# Recognizing a Panacea domain with a helical minibinder

The binding site on this Panacea domain-containing protein from Treponema poses a problem of mixed chemistry. Aromatic rings and prolines lie beside charged side chains and exposed backbone, so a partner must cover nonpolar surface without stranding polar groups.

Target sequence: MNAMTIAKYVINKCTLENCPVSNLQLQKILYYIQVAFLKELKYPCFDDPIEAWKFGPVVRSVYYEYSIFGGIPIERIYENIENCVSEKHKKIIDKVINQKKNLPPWALVSDTHEPGKAWSRTYNSQGSSAEIPMEDMRLYG

Starting minibinder, 79 residues: NEEEEAREILEELKAELRKEVDDDEEDLRQIIWELQVVYFWFLRGKLTLKEYIEDLKKFLKTYGFPEKIIEIVEKYMKQ

Predicted starting complex, target first:
Amino acid sequence: MNAMTIAKYVINKCTLENCPVSNLQLQKILYYIQVAFLKELKYPCFDDPIEAWKFGPVVRSVYYEYSIFGGIPIERIYENIENCVSEKHKKIIDKVINQKKNLPPWALVSDTHEPGKAWSRTYNSQGSSAEIPMEDMRLYG
Amino acid sequence: NEEEEAREILEELKAELRKEVDDDEEDLRQIIWELQVVYFWFLRGKLTLKEYIEDLKKFLKTYGFPEKIIEIVEKYMKQ
């Protein structure tokens, strides 16, 4: 699956639940979904690269698609997006969404920046915009 | 009122960040967007004014901003 499909699924679910996410919250949720897939299913949710930016993990194409919103919550509905995701995958994705959608920005940044986690390992060794290896996401989360 | 105070805090922070921060433009944009997230949470009733101000302070401290930037938020905590 591609990251944009998952992003639209996340946006749609959060909007319908009256808890719409911003672009930067969306990026962190996508990261945690990918980590959950790699740990629980041993394969990625999406093949799009996740890069270590200064303020967290970013999927570049999704970031630029929603940049027009700035920090404004993305209040969009995507009809039929749920049909694009299997029930097995929805179970994992929805769990991550529910865990992360209400965390404040400082908590999300603090969590992704913890020493030893995948973002920190890539950012500290290779600098900004470097791709976070999937194996690091699986091992260190 | 509280909404006007919350907006004033955000606009003052944005103005000072644009003057003080010499990070590249993408980094500054992300900083501002994260502050906006906290502001919109306040507007949607997820945070009281006090919690909004405290979350702004925590965000600024987490990123290690200069004390003069943090003092903007602290000024409103004393009111």

All structures and binding effects here are predicted by computation, not measured in a laboratory. Each step makes two swaps in the binder and is compared with the baseline, the best design so far. Only improvements are carried forward.

## The second helix and its neighbors

Judged against the baseline, I31V with Q36K confers diminished predicted binding. Valine keeps isoleucine's contact with target Phe55, but lysine loses glutamine's hydrogen bond to the backbone of target Gly71. Binder Lys46 and Asp55 also lose hydrogen bonds, so the cost may be polar.

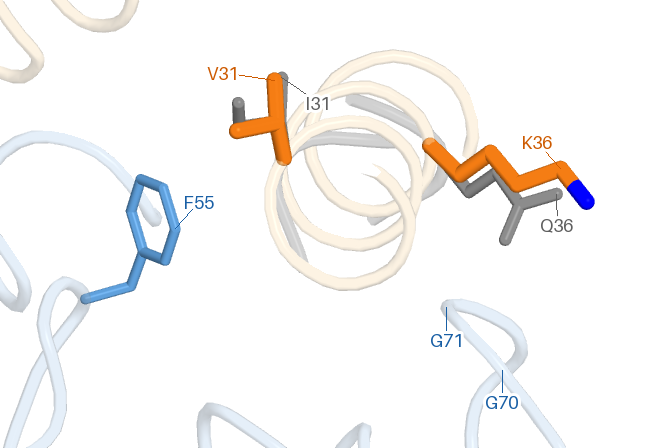
Q36K and I31V near target Phe55, Gly70 and Gly71, with old side chains gray, new ones orange and target residues blue. These views use one predicted model apiece and draw its polar contacts as dashes; the text follows the consensus of the predictions, so the two can differ.

With W33M and Q36R in place, the binder is predicted to underperform the baseline. Tryptophan spans target Leu24, Tyr63, Ser67 and Gly70; the slimmer methionine trades Ser67 for Gly71. Arginine shifts the backbone hydrogen bond from target Gly71 to Gly70, and binder Arg44 loses its links to target Asn18 and Glu75.

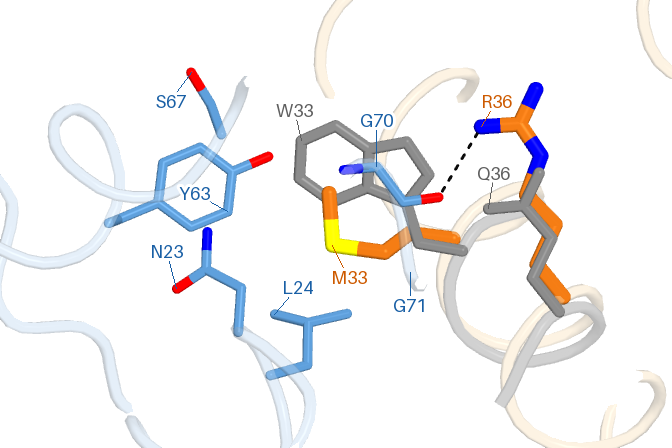
W33M and Q36R near target Leu24, Tyr63, Ser67, Gly70 and Gly71.

Consider Q30V with F59Y. The pair hurts predicted binding. Tyrosine settles against target Pro105, Trp106 and Val109, bonding to the proline's backbone, where phenylalanine only grazes the surface. Valine, however, falls short of target Trp53 and Tyr63, suggesting that position 30 needs reach.

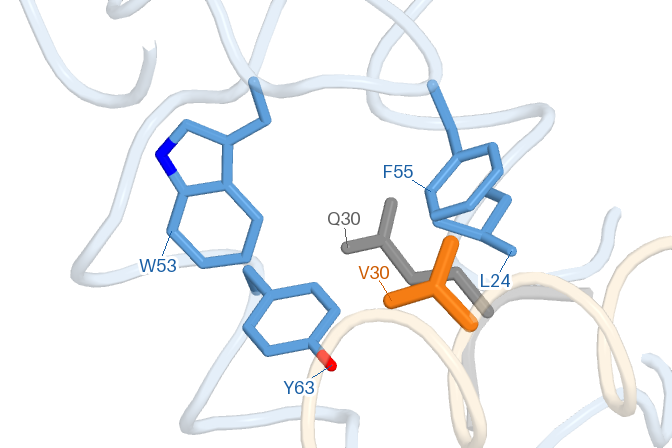
Q30V near target Leu24, Trp53, Phe55 and Tyr63.

Relative to the baseline, E26L and D55W bring greatly diminished predicted binding, with no reliable model of the complex. The swaps remove groups that hydrogen-bond to target Tyr63 and Trp106, respectively. The bulky new tryptophan may also crowd Trp106.

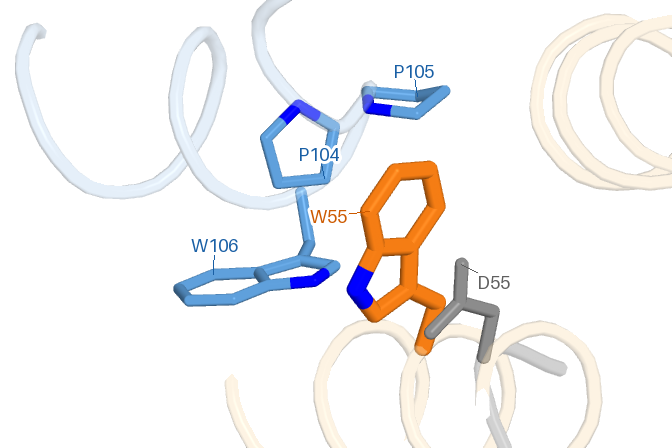
D55W near target Pro104, Pro105 and Trp106.

Carrying E26R and Q30Y, the binder outperforms the baseline in prediction and replaces it. Tyrosine keeps glutamine's packing partners and adds a hydrogen bond to target Lys28, plausibly suiting an aromatic patch with a polar edge. Arginine stays against target Trp53 and exchanges the bond to target Tyr63 for bonds to Ser128 and Ser129, despite approaching the target's positive Arg60. The credit cannot be divided.

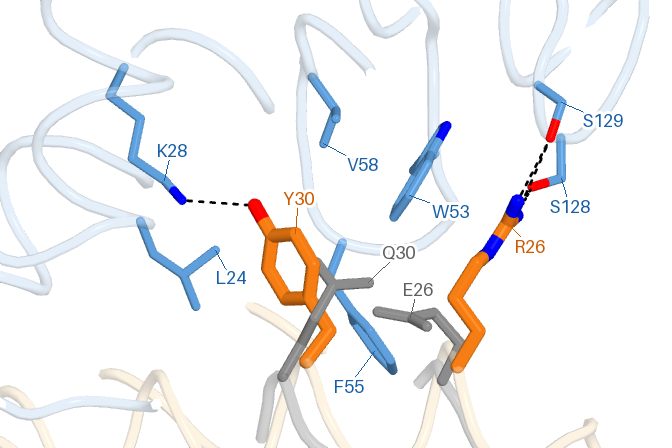
Q30Y and E26R near target Leu24, Lys28, Trp53, Phe55, Ser128 and Ser129.

## Charged contacts and the Phe55 patch

Take R44L with Y63V. The pair severely hurts predicted binding and leaves the complex uncertain. Leucine cannot reproduce arginine's hydrogen bond to the backbone of target Asn18, and valine may be too short to cover target Phe55 and Val109 as tyrosine does.

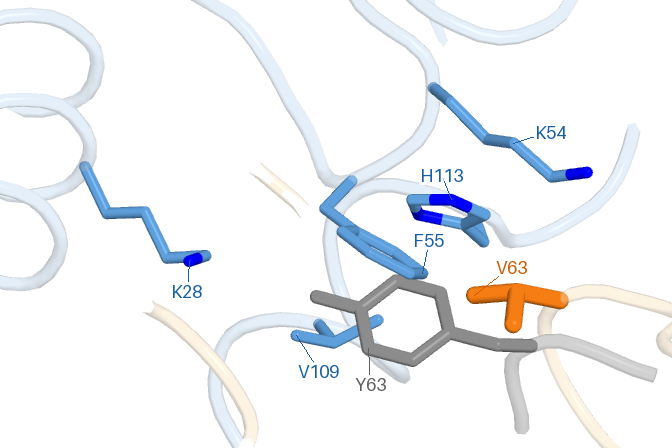
Y63V near target Lys28, Phe55, Val109 and His113.

Against the baseline, R26Y and E34R confer a large drop in predicted binding. No dependable pose emerges, but the former contacts suggest why. Binder Glu34 forms a salt bridge with target Lys28, and arginine would turn that attraction into repulsion. Position 26 also gives up the arginine that bonds to the target's serines.

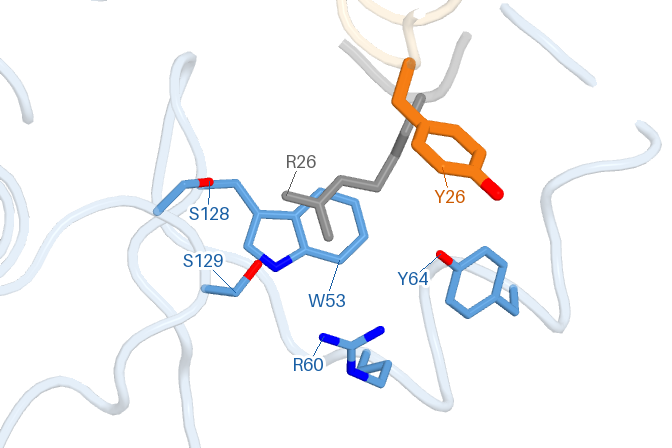
R26Y near target Trp53, Arg60, Tyr64, Ser128 and Ser129.

With K46N and Y63F, the binder is expected to underperform the baseline. Lysine only brushes target Cys19 and Asn102, and asparagine makes no lasting contact. Phenylalanine rests on target Phe55 and Val109 just as tyrosine does. These contacts do little to explain the loss.

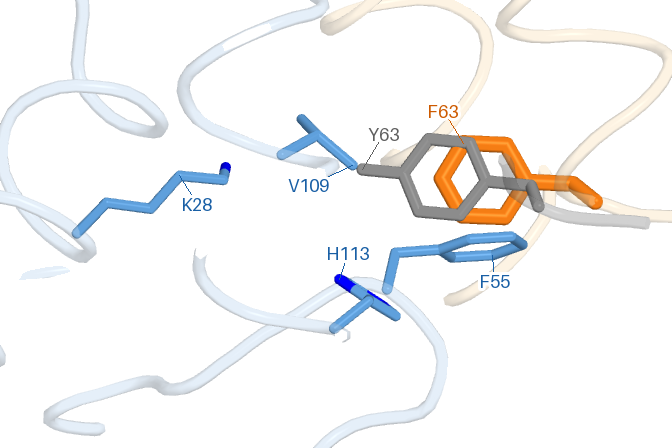
Y63F near target Lys28, Phe55, Val109 and His113.

Now consider E34K with R44F. Predicted binding suffers greatly, and the binder cannot be placed with confidence. Lysine again reverses the charge facing target Lys28, while phenylalanine might cover target Pro20 but cannot hydrogen-bond to Asn18. Either could be responsible.

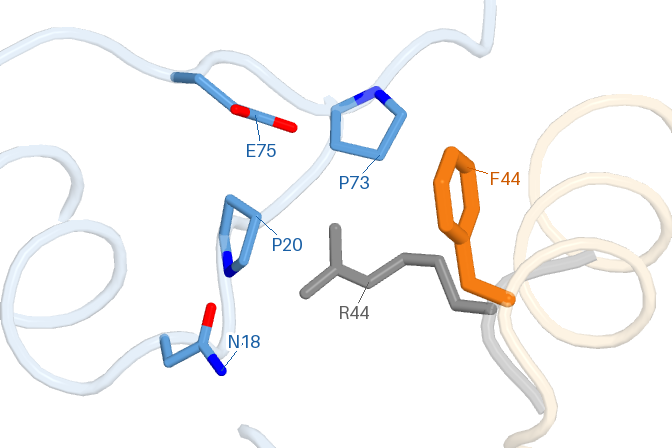
R44F, laid onto the earlier design's pose, near target Asn18, Pro20, Pro73 and Glu75.

## Around target Pro105 and Trp106

Judged against the baseline, I31V with V37A confers improved predicted binding, and both swaps are kept. Val31 still meets target Phe55. Alanine gives up valine's packing against target Gln25 and Pro105, so added contact does not explain the gain; its small size or helix preference may help. Since I31V seems tolerable here, suspicion for the first step's loss shifts toward Q36K.

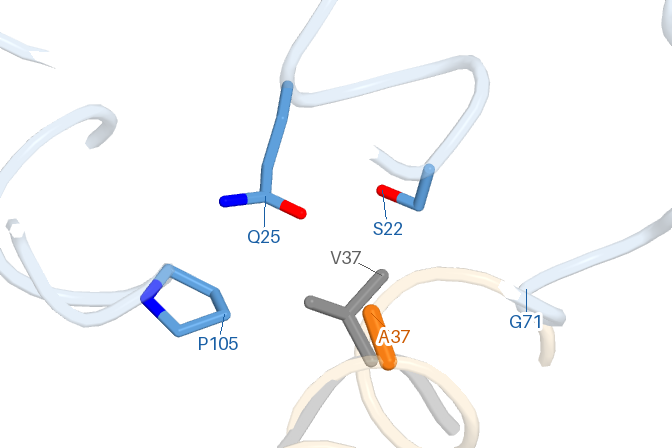
V37A near target Ser22, Gln25, Gly71 and Pro105.

With K58M and F59W in place, the binder is predicted to trail the baseline. Methionine lies against target Trp106 as lysine does, and tryptophan keeps phenylalanine's contacts with target Pro105, Trp106 and Val109. Binder Tyr30, Val38 and Trp41 each lose a packing partner, perhaps because the larger ring disturbs the fit.

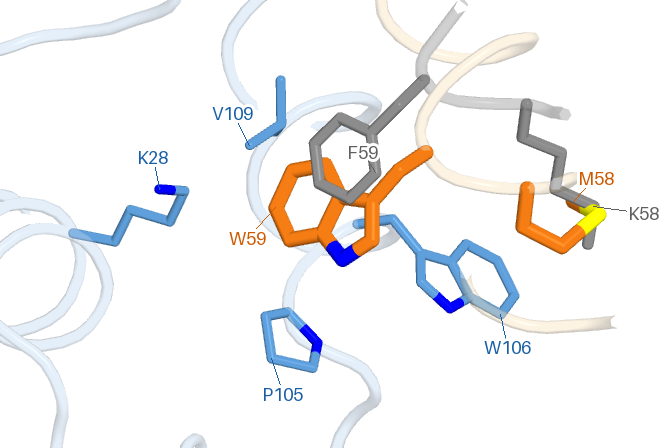
F59W and K58M near target Pro105, Trp106 and Val109.

Turn to R26N with Y63E. The pair badly hurts predicted binding. The short asparagine loses target Trp53, Ser128 and Ser129, merely skimming Tyr64. Glutamate gains contact with target Val109 and a hydrogen bond to His113, but puts a charge against nonpolar Phe55, which may be costly.

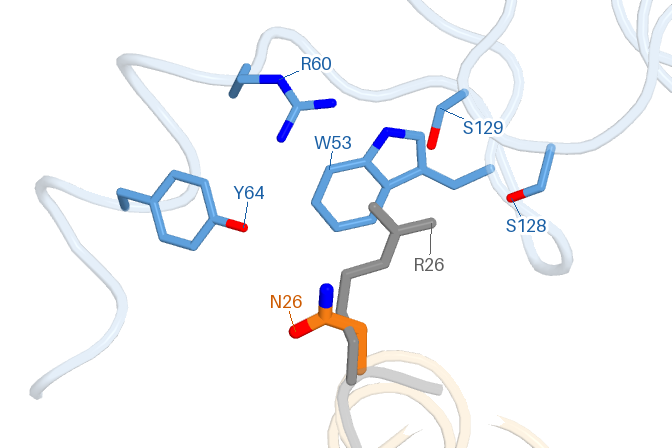
R26N near target Trp53, Arg60, Tyr64, Ser128 and Ser129.

Compared with the baseline, A37Q and K58R give diminished predicted binding. Arginine preserves lysine's contact with target Trp106. Glutamine, unlike alanine, packs against target Ser22 and Pro105 and hydrogen-bonds to the serine. More contact again fails to go with a better result, consistent with limited room at position 37.

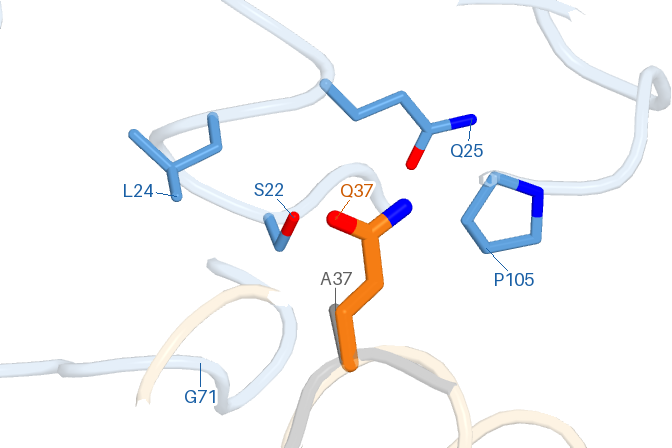
A37Q near target Ser22, Leu24, Gln25, Gly71 and Pro105.

## Polar anchors and the third helix

Bearing E34T and Q36R, the binder falls far below the baseline in prediction, with no trustworthy pose. Threonine cannot form the salt bridge to target Lys28, and arginine replaces the amide bonded to target Gly71. Even without charge reversal, losing Glu34 appears costly, though Q36R may contribute.

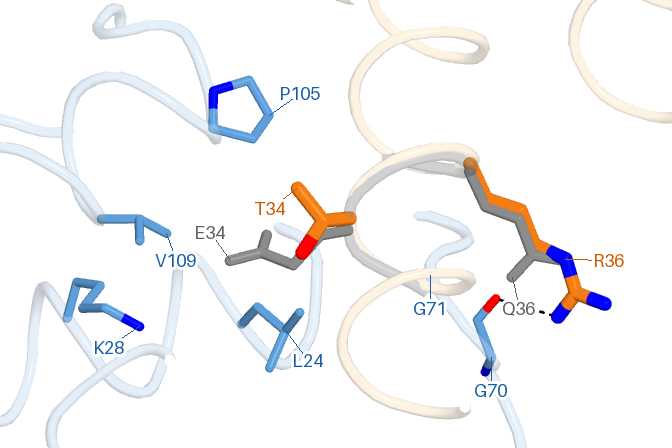
Q36R and E34T near target Leu24, Lys28, Gly70 and Gly71.

Consider D27E with D55F. The pair sharply hurts predicted binding, and the binding mode becomes uncertain. Binder Asp27 fits against target Lys54 and Phe55, where a longer acid may sit poorly. Position 55 again exchanges a small polar group for a ring beside target Trp106, suggesting crowding.

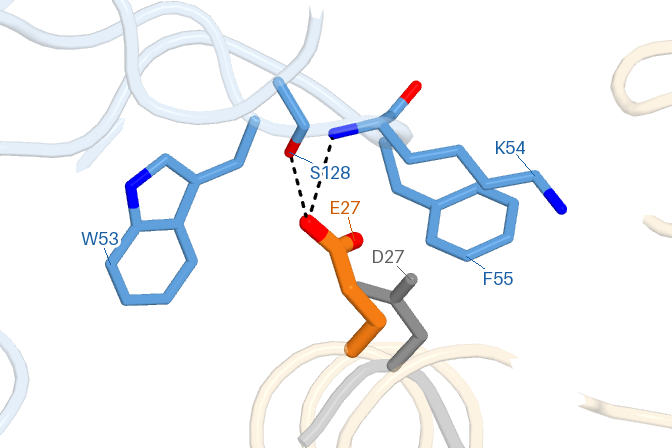
D27E near target Trp53, Lys54 and Phe55.

Measured against the baseline, F59L with Y63L confers improved predicted binding, and both are retained. Leu59 releases target Pro105 but keeps Trp106 and Val109. Leu63 touches target Val109 as well as Phe55, and binder Thr62 gains target Ser110. Leucines may let the third helix seat more comfortably than rings do.

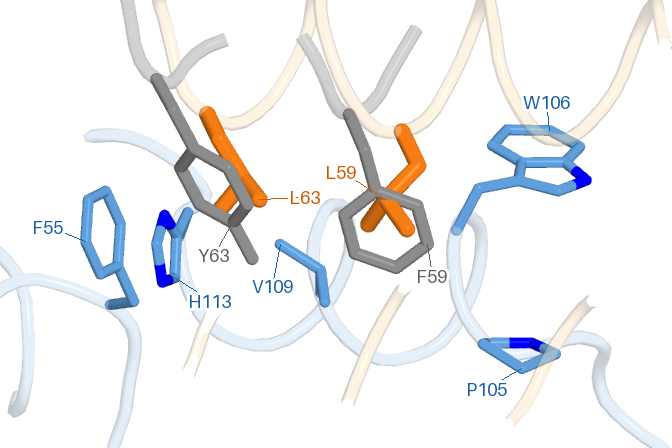
F59L and Y63L near target Phe55, Pro105, Trp106, Val109 and His113.

## What the site asks of a binder

The best design combines E26R, Q30Y, I31V, V37A, F59L and Y63L. It is predicted to bind far better than the starting design, with a confidently modelled interface.

Final sequence: NEEEEAREILEELKAELRKEVDDDERDLRYVIWELQAVYFWFLRGKLTLKEYIEDLKKLLKTLGFPEKIIEIVEKYMKQ

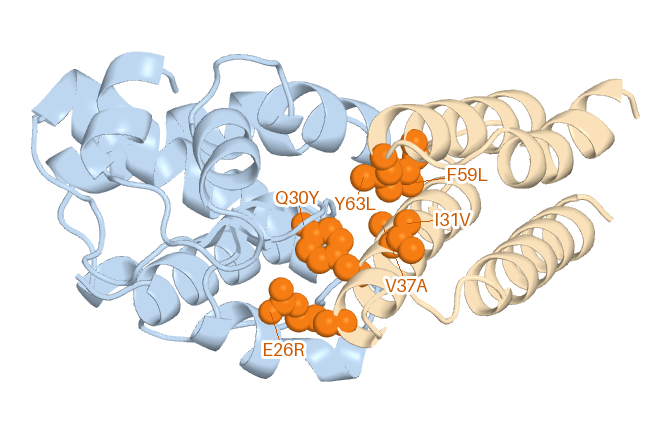
The final complex, with the target pale blue, the binder pale orange and side chains that differ from the start as orange spheres.

Because the swaps come in pairs, individual preferences remain inferences. The predictions favor broad rings on the binder's second helix: Tyr30 over target Leu24, Trp53 and Phe55, and Trp33 against target Tyr63 and Ser67. Binder Trp41, never varied, covers target Asn102 through Pro105. They also favor a small residue at binder position 37 and leucines at 59 and 63, flanking target Val109.

The favored polar partners are binder Glu34 for target Lys28, Arg26 for target Ser128 and Ser129, Gln36 for target Gly71, Arg44 for target Asn18 and Glu75, and Asp55 for target Trp106. The predictions argue against losing the acid at binder position 34, and against positive charge at 36, nonpolar residues at 44, rings at 55 and an acid at 63.